Target, the growth inhibitor PemK from Sphingomonas: MTDFRPGALARVPFPYVDKNRLSHRPAVVVAVVPDGPEGPLLWVLMVTSAENPRWPGDIDVIDNHAAVGLPAPSLIRTAKIATVAARDAEWRGDIGPDLWAAVCERLGRHAQAWQSA

Starting antibody Fv, numbered sequentially along each chain: VH: EVQLQESGPSLVKPSQTLSLTCSVTGDASIIKFLSWIRKFPGNKLEYMGYIGKDGSTYYHPSLKSRISITRDTSKNQHYLQLSSVTTEDTATYYCANLSLDYWGEGTLVTVSA VL: DIVLTQSPATLSVTPGDSVSLSCRASQSIDDDLHWYQQKSHESPRLLIKYAFELESGIPSRFSGSGSGTDFTLSINSVETEDFGMYFCQQSYTLPFTFGGGTKLEIK

Predicted structure:
Amino acid sequence: MTDFRPGALARVPFPYVDKNRLSHRPAVVVAVVPDGPEGPLLWVLMVTSAENPRWPGDIDVIDNHAAVGLPAPSLIRTAKIATVAARDAEWRGDIGPDLWAAVCERLGRHAQAWQSA
Amino acid sequence: EVQLQESGPSLVKPSQTLSLTCSVTGDASIIKFLSWIRKFPGNKLEYMGYIGKDGSTYYHPSLKSRISITRDTSKNQHYLQLSSVTTEDTATYYCANLSLDYWGEGTLVTVSA
Amino acid sequence: DIVLTQSPATLSVTPGDSVSLSCRASQSIDDDLHWYQQKSHESPRLLIKYAFELESGIPSRFSGSGSGTDFTLSINSVETEDFGMYFCQQSYTLPFTFGGGTKLEIK
């Protein structure tokens, strides 16, 4: 059973470019696409350590990381989107309304070119 | 490139407060979170907690009533205070970053009457 | 807290031998397991992060494997500089915890 909704935090497979191996990383679900060839697909934003250099659009998860299911201070990297199969993801929590609102605002900025058409 | 160096007294009496400093030199921007770890006699390692650049902290639950981690941003220094120490707090104390890939040299603190 | 159990406590080997060190977690920690070396009078040195990612500057004779609860650090053809303590550490949940260590010693 998948409990995925936009705003869910999950651990998802992510290919390791320099190692050619799959690692599991935290990610925020932003959409559930039900029509995938082997079941639902998730559009996800990758989550990384707060120690990493910041990218434009990163959202801090510093004080509330444990409450949303993250073991350490983290960044929601809104510029780093991926598609994964829901069957390959494991639910870990929910980022909550404040972080979700911040995600939505950042995604709107990334999509401005679509809106100007 | 960054260097971490612990300093402070090597001997502390029971019931006193253990106070240590971690100095960060070189590219201090690499150290966004500063952790304290201690290694007991017998090679047991314990993660004690961290402080972030924004002042946010985490403390190990067993230490929560006795531990304080603080920082001075103008000096690139971080501080550990552990109150009400006993001989069971004898250990080598290390500072490190959050990911534990940069470590200080460690400083032995003995708690003895 | 997540308990990491390392075995064996001590490995006595001759340089050139290949060895495997075990770390077992009390619950699944996915691949959030890291390996450290600590030689006498030195600080811990990160060898492997996330079960299998070799840290920059670490010789390729070191490798890691496993996921979930069972993890292995392997050293192909041990060199004299490899003797010392090895610790595993989990970053799956706070507090981060360490294994009790494996001592790799000559002979």

All structures and changes in binding described here are predicted by a model, not measured in the laboratory.

## Design 1

The swap VH N97G sharply lowers predicted affinity. Asparagine hydrogen-bonds to target E51 and rests against it, whereas glycine has no side chain to do either. The model no longer places the antibody reliably, suggesting that E51 is an anchor.

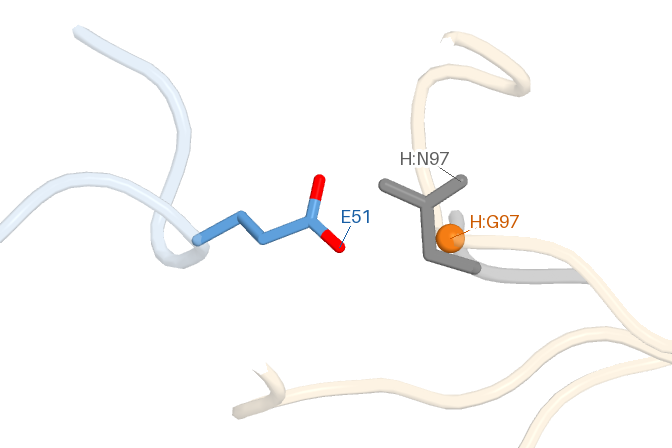
VH N97G beside target E51, with the old side chain gray, the new one orange and target residues blue. In every panel, a dashed line is a polar contact in that particular model; a bond that most other predictions lack is treated as absent in the text.

## Design 2

VH K32R with VL D30E/Y92D ranks about level with the start, which remains the incumbent. VH R32 still lies against target E51, and VL E30 preserves the salt bridges to target R11 and R92. VL D92 gives up the tyrosine's contacts with target R92, at no evident net cost.

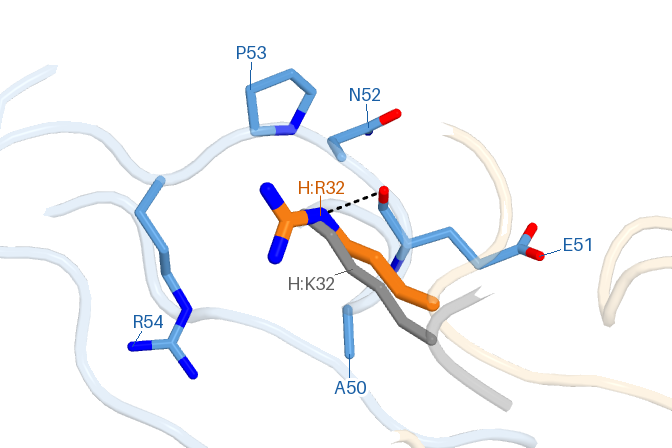
VH K32R near target E51, N52 and R54.

## Design 3

Predicted affinity is essentially unchanged by VH K32R with VL F52L/S91R, and the swaps are dropped. VH R32 hydrogen-bonds to the backbone of target A50 but approaches the like-charged R54, effects that may cancel. VL L52 maintains contact with target R21, while VL R91 only grazes target P71.

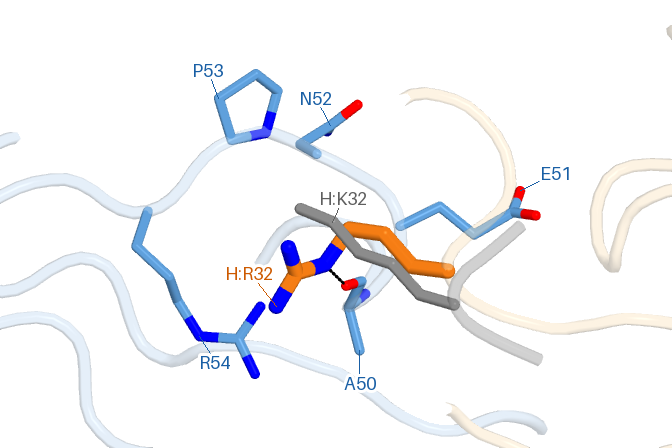
VH K32R near target A50, E51 and R54.

## Design 4

VH Y50A with VL Y50R/F52L ranks far worse, and its binding mode is uncertain. Alanine removes a tyrosine that meets target H65 and P73, while VL R50 puts positive charge where a ring lay against target R25. Either could be responsible.

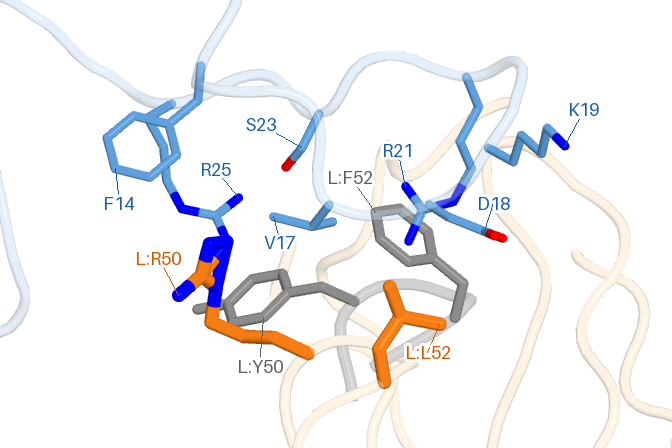
VL Y50R/F52L near target R21, S23 and R25.

## Design 5

VL L54D leaves predicted affinity about where it was. The position gains a backbone hydrogen bond to target Y16, and VL F52 now reaches target L22. Added contacts do not guarantee improvement, and the incumbent stays.

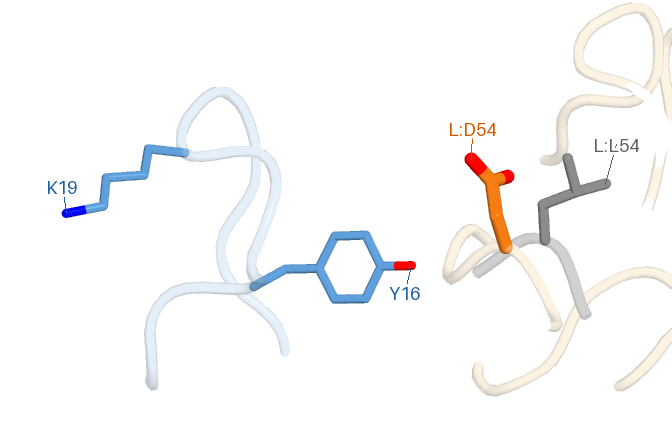
VL L54D with target Y16 and K19.

## Design 6

With VL L94F, the antibody is predicted to bind worse. Leucine only brushes target H65 and P71. A bulky ring may not fit there, although the modelled complex is too uncertain to show a clash.

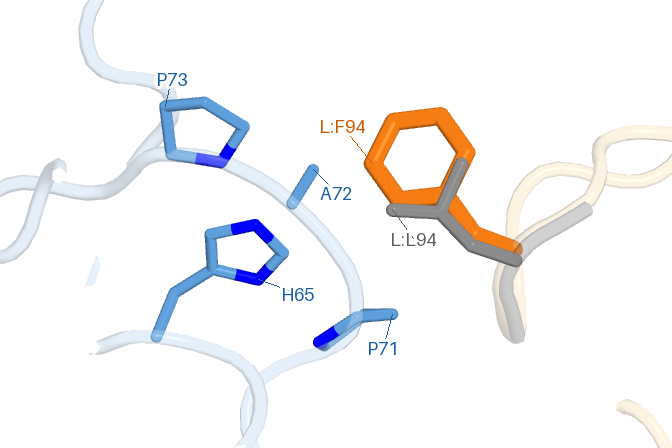
VL L94F near target H65 and P71.

## Design 7

Predicted affinity falls steeply with VH Y50F/N97R and VL D32Q, and no dependable complex emerges. Each swap disturbs a polar pairing: the VH Y50 hydroxyl with target H65, VH N97 with target E51, and the VL D32 salt bridge with target R11. Their separate costs are unknown.

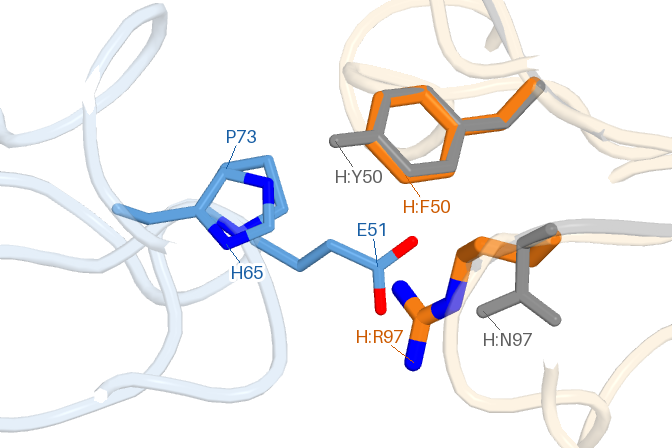
VH Y50F/N97R with target E51, H65 and P73.

## Design 8

VL Y92N ranks better and becomes the incumbent. Tyrosine lies against target R92 and hydrogen-bonds to it, while the smaller asparagine merely skims target P71. The contacts do not explain the gain, but the tyrosine appears dispensable, consistent with design 2.

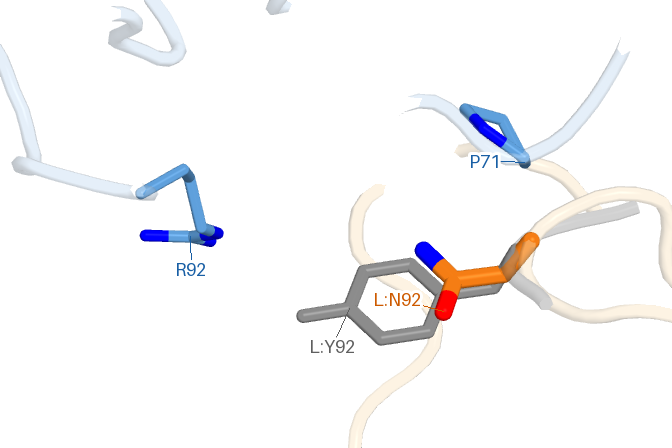
VL Y92N with target P71 and R92.

## Design 9

VH L98N is far less likely to bind, by the model, which cannot settle on a placement. Leucine fits against target E51 and P73 while its backbone hydrogen-bonds to E51. Asparagine is similar in size but polar, so this site probably needs a hydrophobic side chain.

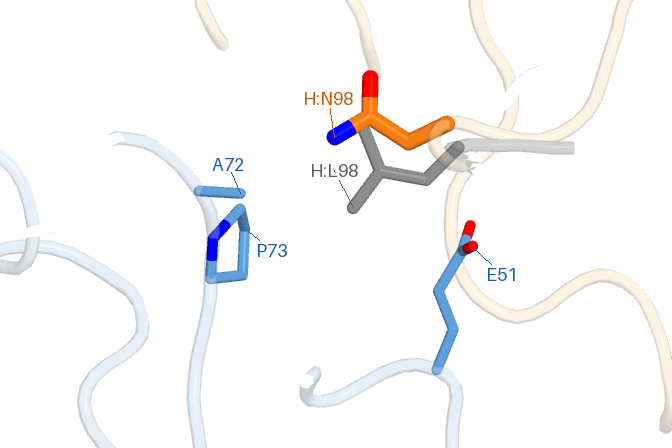
VH L98N with target E51, A72 and P73.

## Design 10

Combining VH Y50G with VL D30N/Y50F gives much lower predicted affinity and no reliable structure. Glycine removes the ring covering target P73, and VL N30 lacks the charge that pairs with target R11 and R92. VL Y50 hardly reaches target R25 in the incumbent, making its conservative swap a less obvious suspect.

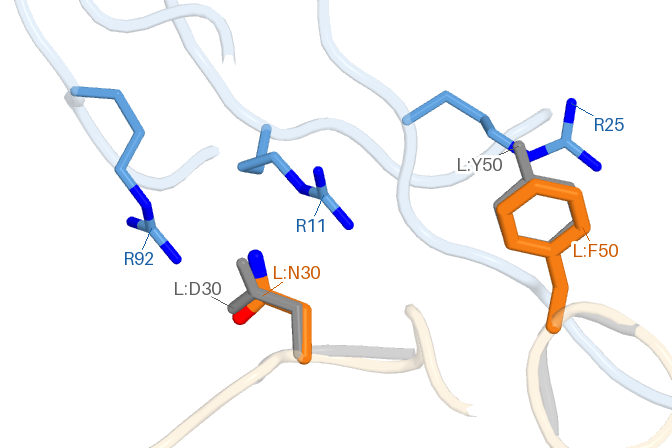
VL D30N/Y50F laid onto the earlier design's pose, near target R11, R25 and R92.

## Design 11

VH S99R with VL E53I/S91R ranks worse. VH R99 replaces serine's side-chain hydrogen bond to target E51 with a salt bridge and also bonds to target N52. VL I53 trades a salt bridge with target R25 for packing against Y16, and VL R91 remains marginal. The new contacts look reasonable and do not explain the decline.

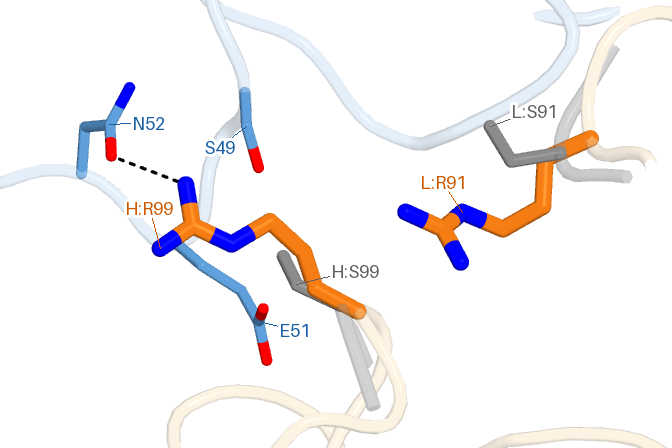
VH S99R and VL S91R with target S49, E51 and N52.

## Design 12

Predicted affinity is far lower for VH Y50H with VL D32W/E53D, and the docking is unclear. Tryptophan replaces the acid paired with target R11, histidine offers target P73 a smaller, more polar ring, and aspartate shortens the reach toward target R25. Any of these may contribute.

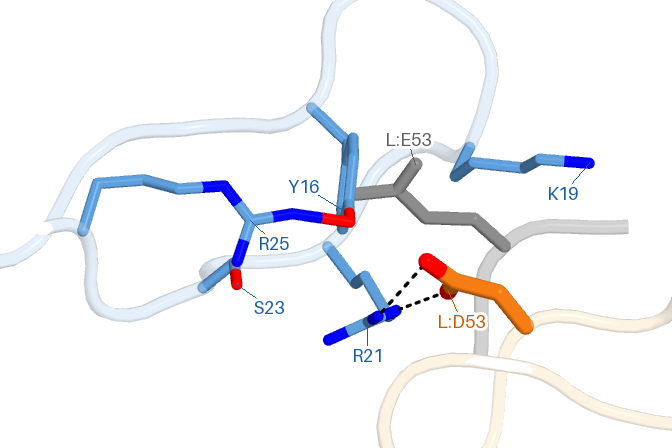
VL E53D near target Y16, S23 and R25.

## Design 13

Predicted affinity rises with VL D30M/E53Q/L94P, the new incumbent. VL M30 surrenders salt bridges to target R11 and R92 but lies against R11, H24 and E90, plausibly relieving repulsion from E90. VL Q53 exchanges the bridge to target R25 for contact with Y16 and a hydrogen bond to S23. VL P94 settles against target P71, and the unchanged VL D31 gains a salt bridge to target R11. The credit belongs to the set.

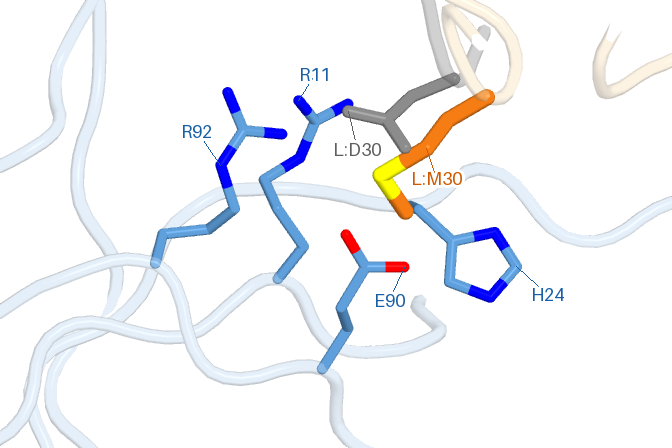
VL D30M with target R11, H24, E90 and R92.

## Design 14

VH S56R is predicted to bind worse. Serine scarcely meets target I62 and D63, whereas arginine presses against both and forms a salt bridge with D63. Elsewhere, VL M30 loses target E90 and VL D31 loses its hydrogen bond to target S23.

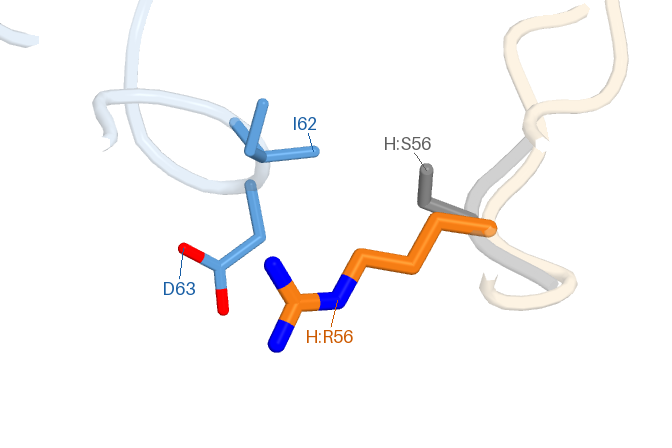
VH S56R beside target I62 and D63.

## Design 15

VH K32R with VL D31T/F52Q also ranks worse. VL T31 forfeits the salt bridge to target R11. VL F52 spans target Y16, R21, L22 and S23, but glutamine holds only R21. VH R32 again approaches target R54, so lost pairing, lost packing and repulsion are all possible causes.

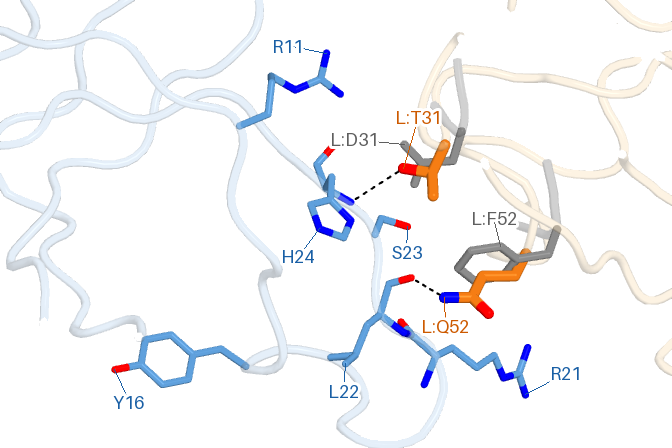
VL D31T/F52Q near target R11, Y16, R21 and S23.

## Design 16

With VH S56K, predicted affinity falls. Like arginine, lysine reaches target I62 and forms a salt bridge with D63. These contacts do not account for the result, but the two designs together suggest that long, positive side chains suit this position less well than serine.

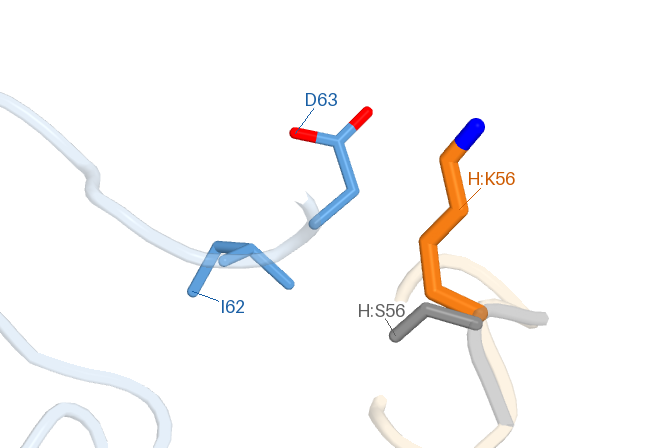
VH S56K beside target I62 and D63.

## Design 17

VH S29K/L98M/D101S is predicted to bind better and becomes the incumbent. Flexible, hydrophobic VH M98 keeps leucine's contacts with target E51 and P73 and extends to A72. VH positions 29 and 101 make no lasting target contact before or after. Methionine offers the visible explanation, but its effect is not isolated.

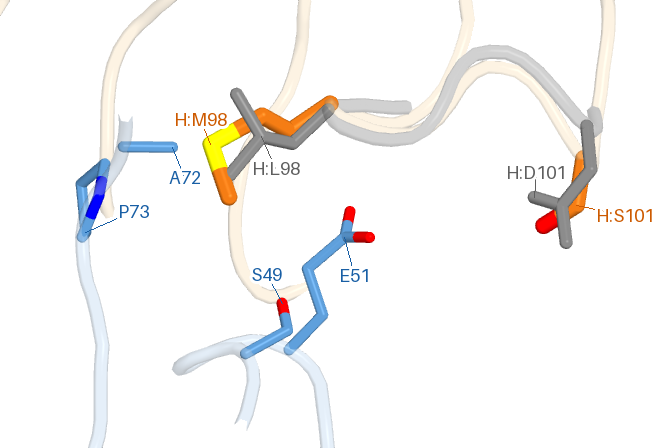
VH L98M/D101S near target E51, A72 and P73.

## Design 18

VH F33G/S99R with VL D32N ranks far worse, leaving the binding mode unresolved. Glycine deletes the ring resting on target A50 and P73, arginine adds bulk beside target E51, and asparagine removes a charge paired with target R11. The loss cannot be assigned to one swap.

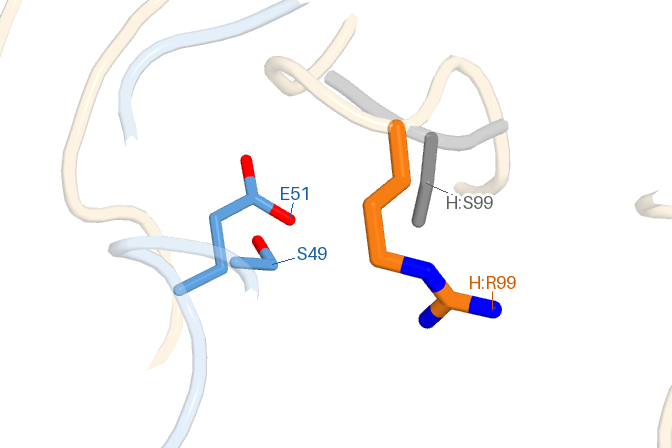
VH S99R with target S49 and E51.

## What the predictions favor

Design 17 is the best overall and ranks far better than the start. It carries VH S29K/L98M/D101S and VL D30M/E53Q/Y92N/L94P.

Final sequence: VH: EVQLQESGPSLVKPSQTLSLTCSVTGDAKIIKFLSWIRKFPGNKLEYMGYIGKDGSTYYHPSLKSRISITRDTSKNQHYLQLSSVTTEDTATYYCANMSLSYWGEGTLVTVSA VL: DIVLTQSPATLSVTPGDSVSLSCRASQSIMDDLHWYQQKSHESPRLLIKYAFQLESGIPSRFSGSGSGTDFTLSINSVETEDFGMYFCQQSNTPPFTFGGGTKLEIK

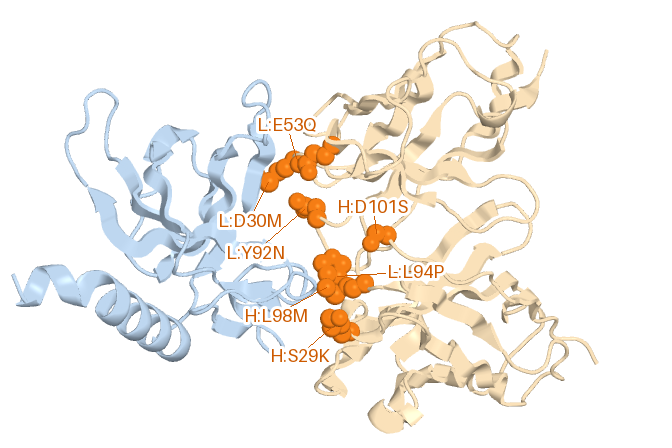
The final complex, with the target pale blue, the binder pale orange and side chains that differ from the start as orange spheres.

The predictions favor compact polar residues, VH N97 and S99, hydrogen-bonding to target E51, with leucine or methionine at VH 98 against the neighboring P73. Single swaps support the importance of VH 97 and 98. The aromatic VH F33 and Y50 also cover P73, though the evidence for keeping them comes from combined swaps.

On VL, the favored arrangement pairs acidic D31 and D32 with target R11 and spreads aromatic F52 across target Y16 and R21 to S23. Asparagine is preferred to tyrosine at VL 92, and neutral VL M30, Q53 and P94 are favored as a group.

The model disfavors glycine at VH 97, polar asparagine at VH 98, phenylalanine at VL 94, and arginine or lysine at VH 56. For this target, preserving the hydrogen bonds to E51 and the packing around them appears to matter more than adding salt bridges.